Student: How does a nanobody grip a surface where acidic and basic side chains sit close together, beside loops bearing exposed aromatic rings and prolines? That is the problem posed by this ArsR family transcriptional regulator from a Thermoproteota archaeon.

The target sequence is: MKGEASKYDYRVVYSLRRSWIRRNVLKFLVSIHPEPSYPQEIARRIGARSTDVLGALRGSSKRYKSTFSLVKLGLVEVLSSSDWPKKLYRATELGIKVWREFIEESQAD

The starting nanobody is: QVQLVESGGGLVQAGGTLKLSCAASGSDFSRRLMAWYRQAPGKQRELVASIFGDSFTNYADSVKGRFTISKDNAENTLYLRMNSLKPEDTAVYYCKATLFGTTGAEDYWGQGTQVTVSS

This is the structural model for those sequences.
């Protein structure tokens, strides 16, 4: 199904279709929701490097444009606070909904 | 509901070592954000160290290199090993657990254990 012309519908599908790392980061985070994770754990669980996971989450200067990152697209949120200043990452409600729809469309064949 | 009970505080000479323990209830201990806070007389409670998962840690600058946070998931126990103790480390030390739920995070606090460092 092709999304409406909202700012994230086609960019979301494009982002996930173009990156194995983004798909599997989102998949893992959805699977553990509402619990967060951190890049090293995510990398271990999906079989990727931590730097690539961070790129999928927030972007990097070379390989992962931030405009397609999971955080910028609103599929993943960053958790930090005064008692946990390092960043943790969790799937948003939107991220769960998008992943569910992405799986349904990929299996419609 | 999480319950937290700290132990291991006491009186120690400057330069000494203490190991604090925090026994936690519940079956999801390995996924909790756990932290140690301290409060000295007349001061606000401050973060000392925190741990998420097995080894994702953070330390206040004042304790880096001297204190080590760790946990034992099999015993549902959080630890703080304090080396090279200084009089300014004198405080009540509190264990904190944060559980992440769909509606937000829930915080639980222990009752505290007194650490007194004399010169």
């Amino acid at each position: 199904m092709k999304g409406e012309a909202s700012k994230y519908d086609y960019r979301v599908v494009y982002s996930l279709r173009r990156s194995w790392i983004r798909r599997n980061v989102l998949k893992f985070l959805v699977s553990i929701h509402p619990e967060p994770s951190y890049p090293q754990e995510i990398a271990r669980r999906i079989g990727a490097r931590s730097t690539d996971v961070l790129g999928a989450l927030r972007g990097s200067s070379k390989r992962y444009k931030s405009t397609f990152s999971l955080v910028k697209l609103g599929l993943v949120e960053v958790l930090s606070s005064s008692d946990w200043p390092k960043k943790l990452y969790r799937a948003t409600e939107l991220g769960i909904k998008v992943w569910r729809e992405f799986i349904e469309e990929s299996q419609a064949d | 509901q999480v319950q937290l009970v700290e132990s291991g505080g006491g009186l120690v000479q400057a330069g000494g070592t203490l190991k604090l323990s925090c026994a936690a209830s519940g079956s999801d201990f390995s996924r909790r954000l756990m932290a140690w806070y301290r409060q000295a007389p007349g001061k606000q409670r401050e973060l000392v160290a925190s741990i998420f998962g097995d080894s994702f840690t953070n330390y206040a600058d004042s304790v880096k290199g001297r204190f080590t946070i760790s946990k034992d998931n099999a015993e549902n126990t959080l630890y703080l090993r304090m080396n090279s103790l200084k009089p300014e480390d004198t405080a009540v030390y509190y264990c904190k657990a944060t559980l992440f739920g769909t509606t937000g995070a829930e915080d639980y606090w222990g009752q505290g254990t007194q650490v007194t460092v004399s010169s």

Tutor: Each chain is numbered sequentially, without an antibody numbering scheme. Nothing here is measured in a laboratory: the structures are predicted, and each effect is judged from the computed interface. Every mutant is built on, and compared with, the incumbent, the best design so far.

Student: What does F56M/F100L/G101E do?

Tutor: It gives a predicted loss. Originally, binder Phe56 in CDR2 rests against target Tyr38, Trp84 and Lys86. In CDR3, Phe100 covers target Pro36, Leu79 and Leu88, and Gly101's backbone hydrogen-bonds to target Arg90. The mutant cannot be placed reliably, so its contacts are unknown; removing both rings may cost too much packing.

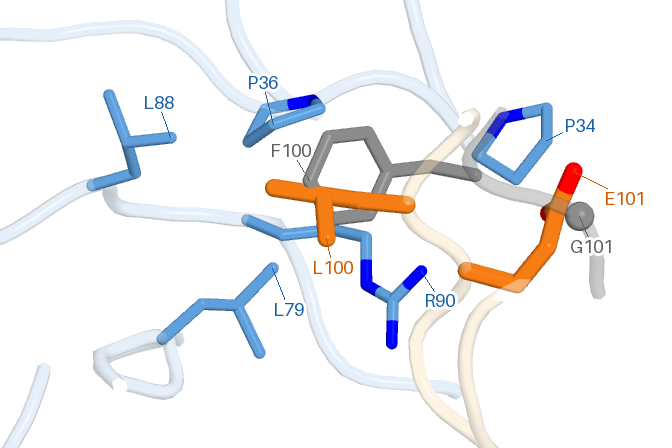
F100L/G101E laid onto the starting pose near target Pro36, Leu79, Leu88 and Arg90, with old side chains gray, new ones orange and target residues blue. Each close-up shows one of several predicted models, with close polar atoms joined by dashes; the discussion ignores those that don't recur across predictions.

Student: And F52I/S55R/G101R?

Tutor: The ranking is essentially unchanged, so the start remains the incumbent. In CDR2, Ile52 keeps the phenylalanine's contacts with target Tyr38, Trp84 and Leu88 but misses Pro36. Binder Arg55 approaches the like charge of target Arg44, while Arg101 preserves the backbone bond.

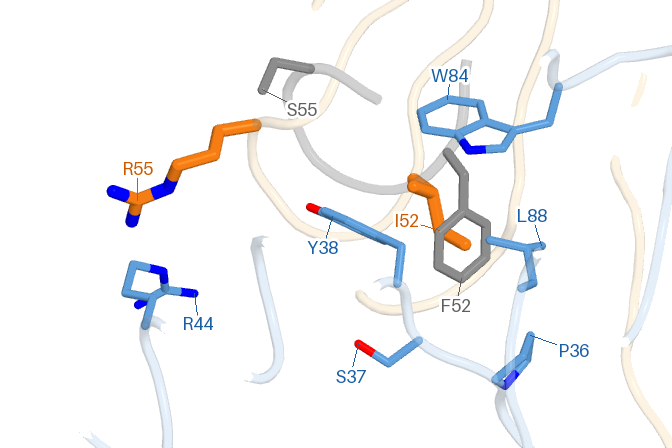
F52I/S55R beside target Pro36, Tyr38, Arg44 and Trp84.

Student: How does G53R/S55R/F56G fare?

Tutor: It is predicted to strengthen binding and becomes the incumbent. Where glycine made no stable contact, binder Arg53 lies against target Ile32 and forms salt bridges with Glu35 and Glu41, despite nearby Arg45. Gly56 trades ring packing for a backbone hydrogen bond to target Tyr38. Binder Arg55 leans on target Arg44, which now pairs with binder Asp54. Better charge matching plausibly helps, though no substitution is isolated.

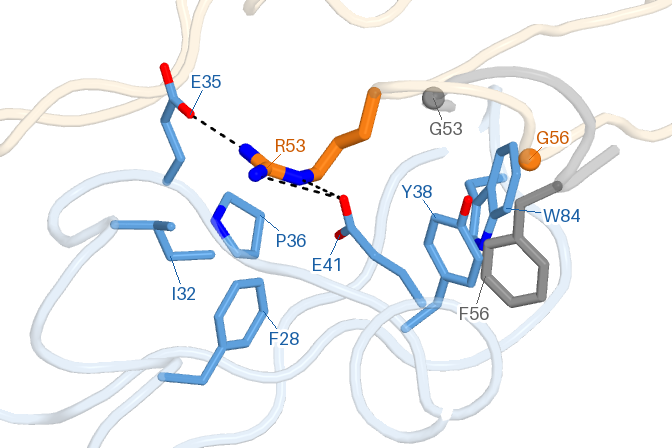
G53R/F56G near target Ile32, Glu35, Tyr38 and Glu41.

Student: What about A35H/T57Y?

Tutor: The calculation disfavors it. Binder Ala35 in CDR1 sits against target Asp83, and histidine adds a hydrogen bond there. Tyr57, like the threonine, only grazes target Trp84. Elsewhere, binder Leu33 loses target Asp83 and binder Arg53 loses target Ile32, so the added bulk may shift the fit.

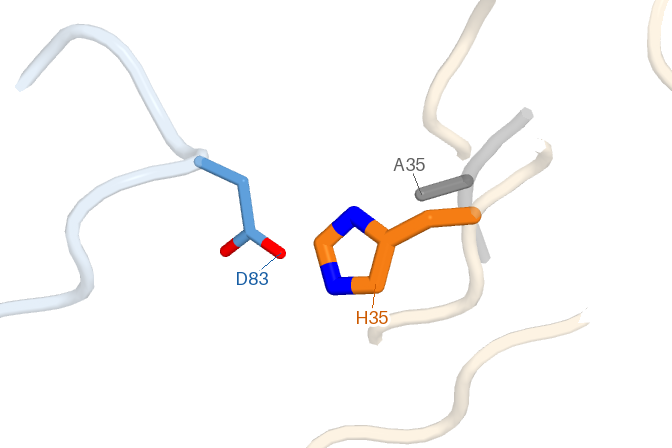
A35H beside target Asp83.

Student: And R31K/I51F?

Tutor: That brings a predicted gain, and both substitutions carry forward. Lys31 in CDR1 still touches target Glu35 but lacks the arginine's salt bridge. Binder Phe51 has no lasting contact, whereas isoleucine brushed target Trp84. These contacts do not explain the improvement.

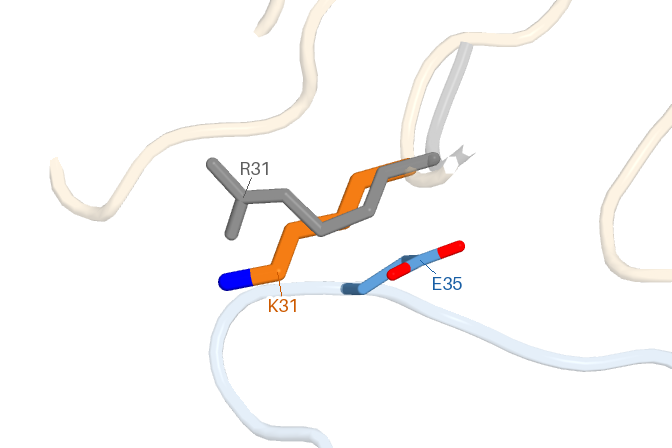
R31K beside target Glu35.

Student: What happens with F52I/R53G/G101R?

Tutor: It ranks lower. Ile52 again misses target Pro36, and Gly53 gives up the salt bridges to target Glu35 and Glu41, along with packing on Ile32 and Tyr38. Arg101 keeps the backbone bond. The stripped CDR2 contacts are the likely cost.

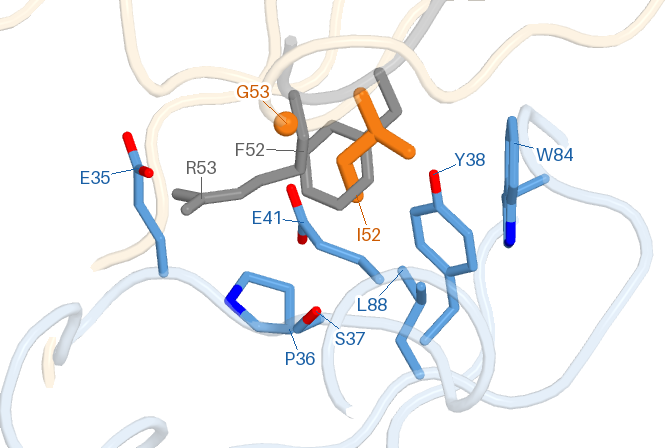
F52I/R53G near target Glu35, Pro36, Tyr38 and Glu41.

Student: And K31R/R53G/G101R?

Tutor: No appreciable change is predicted, and the incumbent stays. Arg53's bridges disappear, but binder Arg31 now pairs with target Glu41, albeit near Arg45. The backbones of binder Phe52 and Asp54 also gain hydrogen bonds to target Tyr38 and Glu41, respectively. Perhaps this acidic patch can take its positive partner from either loop.

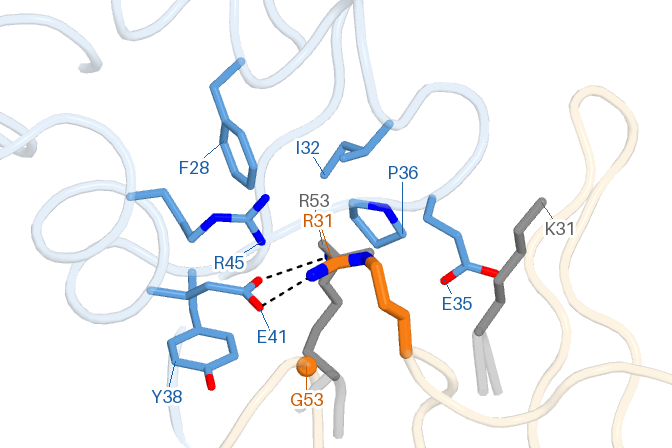
R53G/K31R near target Glu35, Glu41 and Arg45.

Student: How about R32S/F52I/R53T?

Tutor: The predicted loss is large. Binder Ser32 and Thr53 only skim target Glu35, leaving Arg53's bridges unreplaced. Of the phenylalanine's target partners, Ile52 retains just Trp84, and binder Asp54 parts from target Arg44. CDR2 appears to lose both nonpolar and ionic support.

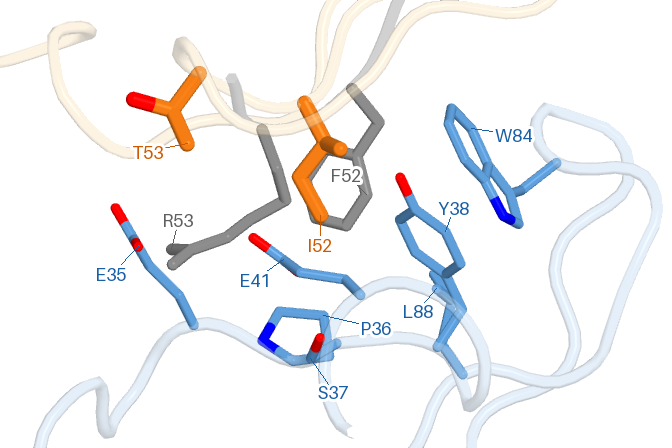
R53T/F52I near target Glu35, Pro36, Glu41 and Trp84.

Student: What does K31R/R53G/G56F do?

Tutor: It is predicted to weaken binding. Phe56 spreads over target Tyr38, Gln40, Glu41 and Trp84, replacing glycine's backbone bond. This time binder Arg31 finds no steady partner, and Gly53 scarcely reaches target Glu41. Extra packing apparently fails to make up for the missing salt bridges.

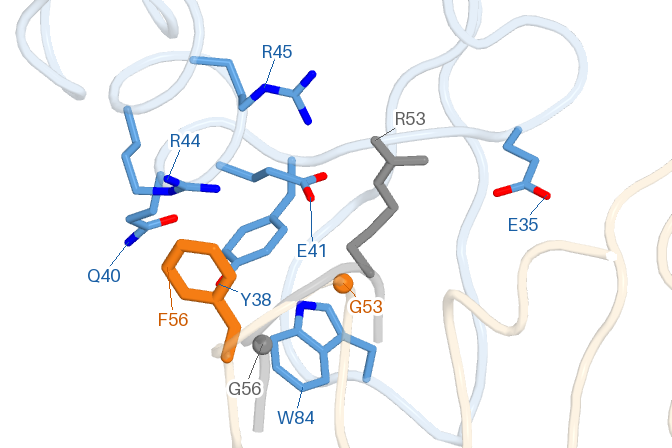
R53G/G56F near target Tyr38, Gln40, Glu41 and Trp84.

Student: And R55Q/T57A/F100N?

Tutor: It ranks far lower. Binder Gln55 moves from target Arg44 to Tyr38 and Trp84, hydrogen-bonding to the latter, while Ala57 remains peripheral. Asn100 makes only glancing contacts where phenylalanine packed against target Pro36, and binder Phe52 loses that proline too. A small polar amide is probably poor cover for this nonpolar patch.

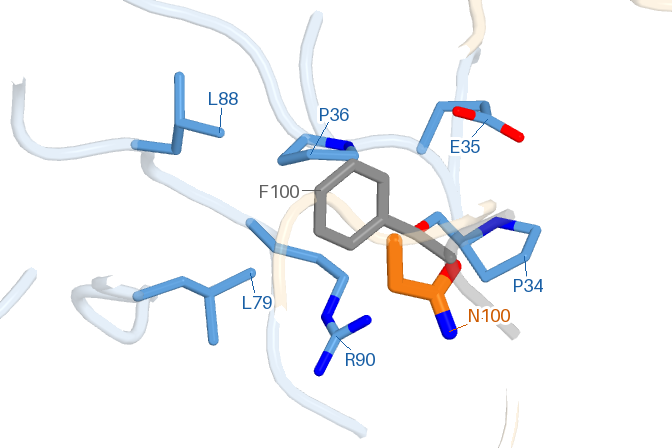
F100N near target Pro34, Pro36, Leu79 and Arg90.

Student: What about R32S/F52Y/G101R?

Tutor: The calculation favors it, making it the incumbent. Binder Tyr52 keeps the ring's packing against target Pro36, Tyr38, Trp84 and Leu88 and adds a hydrogen bond to Pro36's backbone. Binder position 32 still has no stable contact, and Arg101 holds the same backbone bond. Tyrosine's hydroxyl is the plausible contributor, though it is not tested alone.

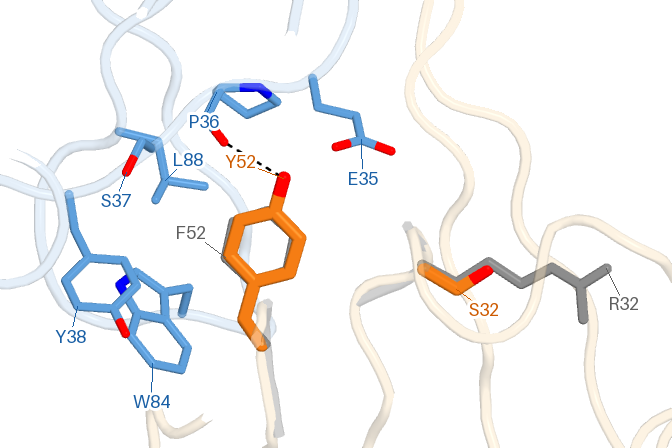
F52Y/R32S near target Pro36, Tyr38, Trp84 and Leu88.

Student: And R53Y/R101V?

Tutor: This is predicted to be severely damaging. Uncharged Tyr53 hardly meets target Glu35 and Pro36 and cannot replace arginine's salt bridges. Binder Asp54 and Arg55 both lose target Arg44. Val101 retains the backbone bond to target Arg90, so suspicion falls mainly on position 53.

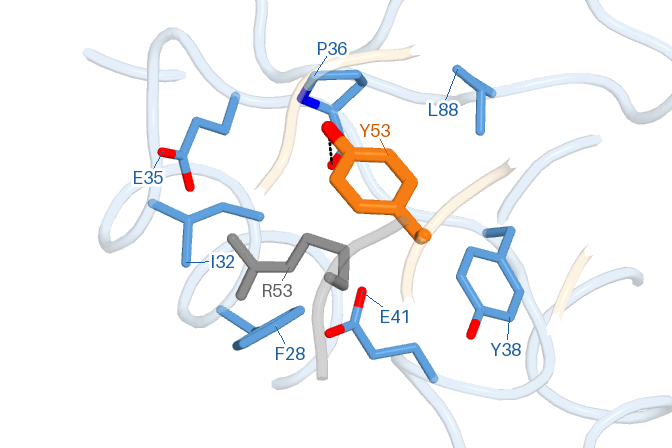
R53Y near target Ile32, Glu35, Pro36 and Glu41.

Student: How does D54T/K96R compare?

Tutor: It ranks lower. Arg96 in CDR3 keeps lysine's salt bridge to target Asp83 and adds a hydrogen bond to Ser82. Binder Thr54, however, forfeits aspartate's bridges to target Arg44 and Arg45. That probably outweighs any relief of repulsion from target Glu41.

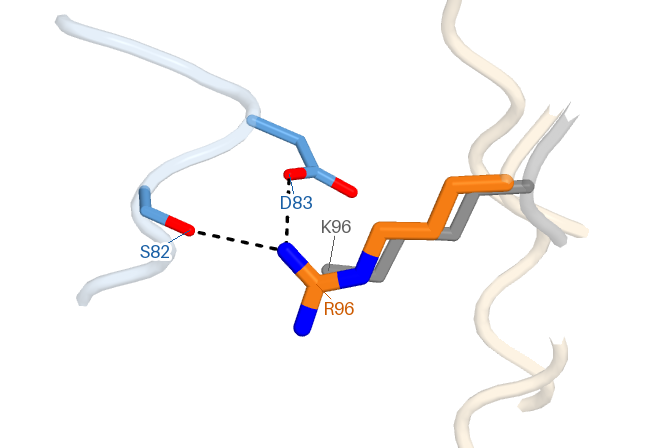
K96R beside target Ser82 and Asp83.

Student: And S50R/G56F?

Tutor: A steep loss is predicted. Binder Arg50 keeps serine's hydrogen bond to the backbone of target Asp83 and adds packing on Trp84 and Pro85. Phe56 swaps glycine's backbone bond for contact with target Tyr38 and Trp84. Yet binder Leu33, Tyr37 and Leu47 all stop packing on Asp83, suggesting that the bulk pushes this target loop out of its seat.

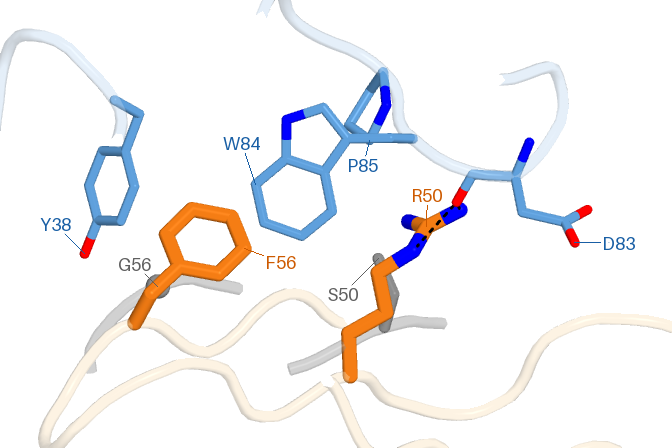
S50R/G56F near target Tyr38, Asp83, Trp84 and Pro85.

Student: What about K31Y/A35S?

Tutor: It is predicted to be tolerated, ranking about level, so the incumbent stays. Binder Tyr31 only brushes target Glu35 and Arg45, where lysine packed on Glu35. Ser35 replaces alanine's packing with a hydrogen bond to target Asp83. With Arg53 present, position 31 seems not to need a charge.

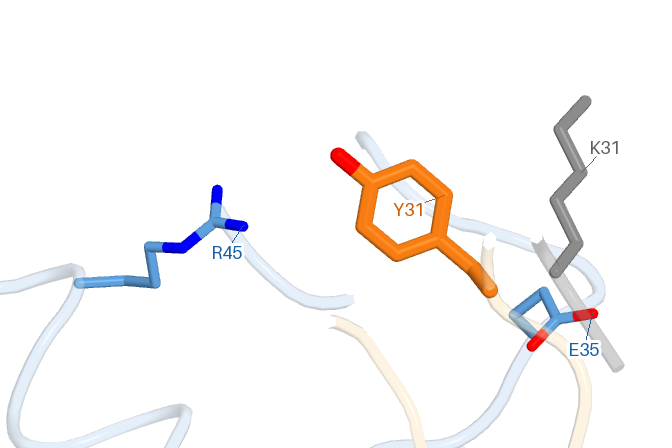
K31Y beside target Glu35 and Arg45.

Student: And Y52L/T57Y/F100L?

Tutor: The calculation strongly disfavors it. Binder Leu52 keeps target Tyr38 and Trp84 but loses Leu88 and both the packing and the hydrogen bond at Pro36. Leu100 still reaches that proline and adds target Glu35, while Tyr57 stays marginal. Binder Arg53 loses its bridge to Glu35, and Asp54 its bridge to target Arg44. The flat rings may help position the neighboring charges.

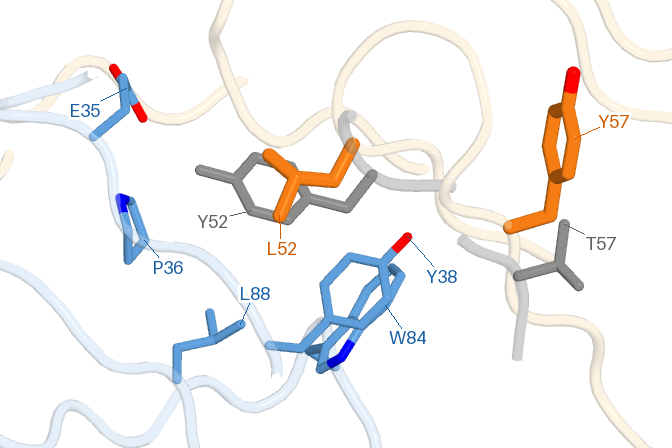
Y52L/T57Y near target Pro36, Tyr38, Trp84 and Leu88.

Student: Which design ranks highest overall?

Tutor: The incumbent carrying R31K/R32S/I51F/F52Y/G53R/S55R/F56G/G101R, which ranks far above the start and has a confidently predicted interface.

Its sequence is: QVQLVESGGGLVQAGGTLKLSCAASGSDFSKSLMAWYRQAPGKQRELVASFYRDRGTNYADSVKGRFTISKDNAENTLYLRMNSLKPEDTAVYYCKATLFRTTGAEDYWGQGTQVTVSS

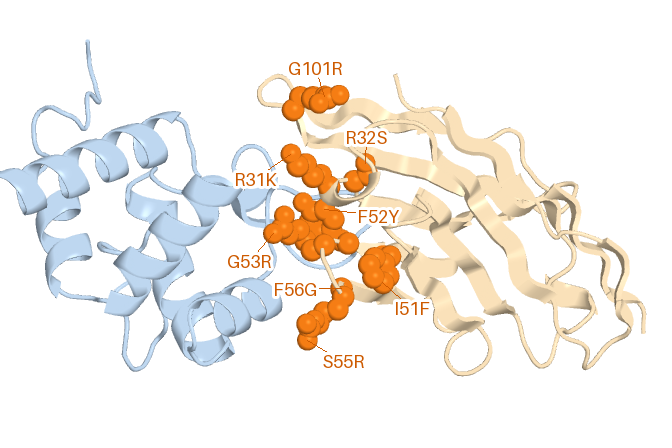
The final complex, with the target pale blue, the binder pale orange and side chains that differ from the start as orange spheres.

Student: So what does this target want from a binder?

Tutor: The predictions favor aromatic rings around target Pro36: binder Tyr52, which also reaches Tyr38, Trp84 and Leu88, and binder Phe100. They favor matched charges alongside, with binder Arg53 facing target Glu35 and Glu41, and binder Asp54 facing target Arg44 and Arg45. Target Asp83 nestles among binder Leu33, Ala35, Tyr37 and Leu47, paired with binder Lys96.

Small residues seem to suit binder positions 35, 50 and 56. Position 101 bonds through its backbone and appears more permissive, as does position 31 while Arg53 remains. Since the substitutions come in groups, these preferences are inferences. They argue against shrinking the rings, removing salt bridges without replacement, or crowding the target's Asp83 loop, even when the larger side chain makes new contacts of its own.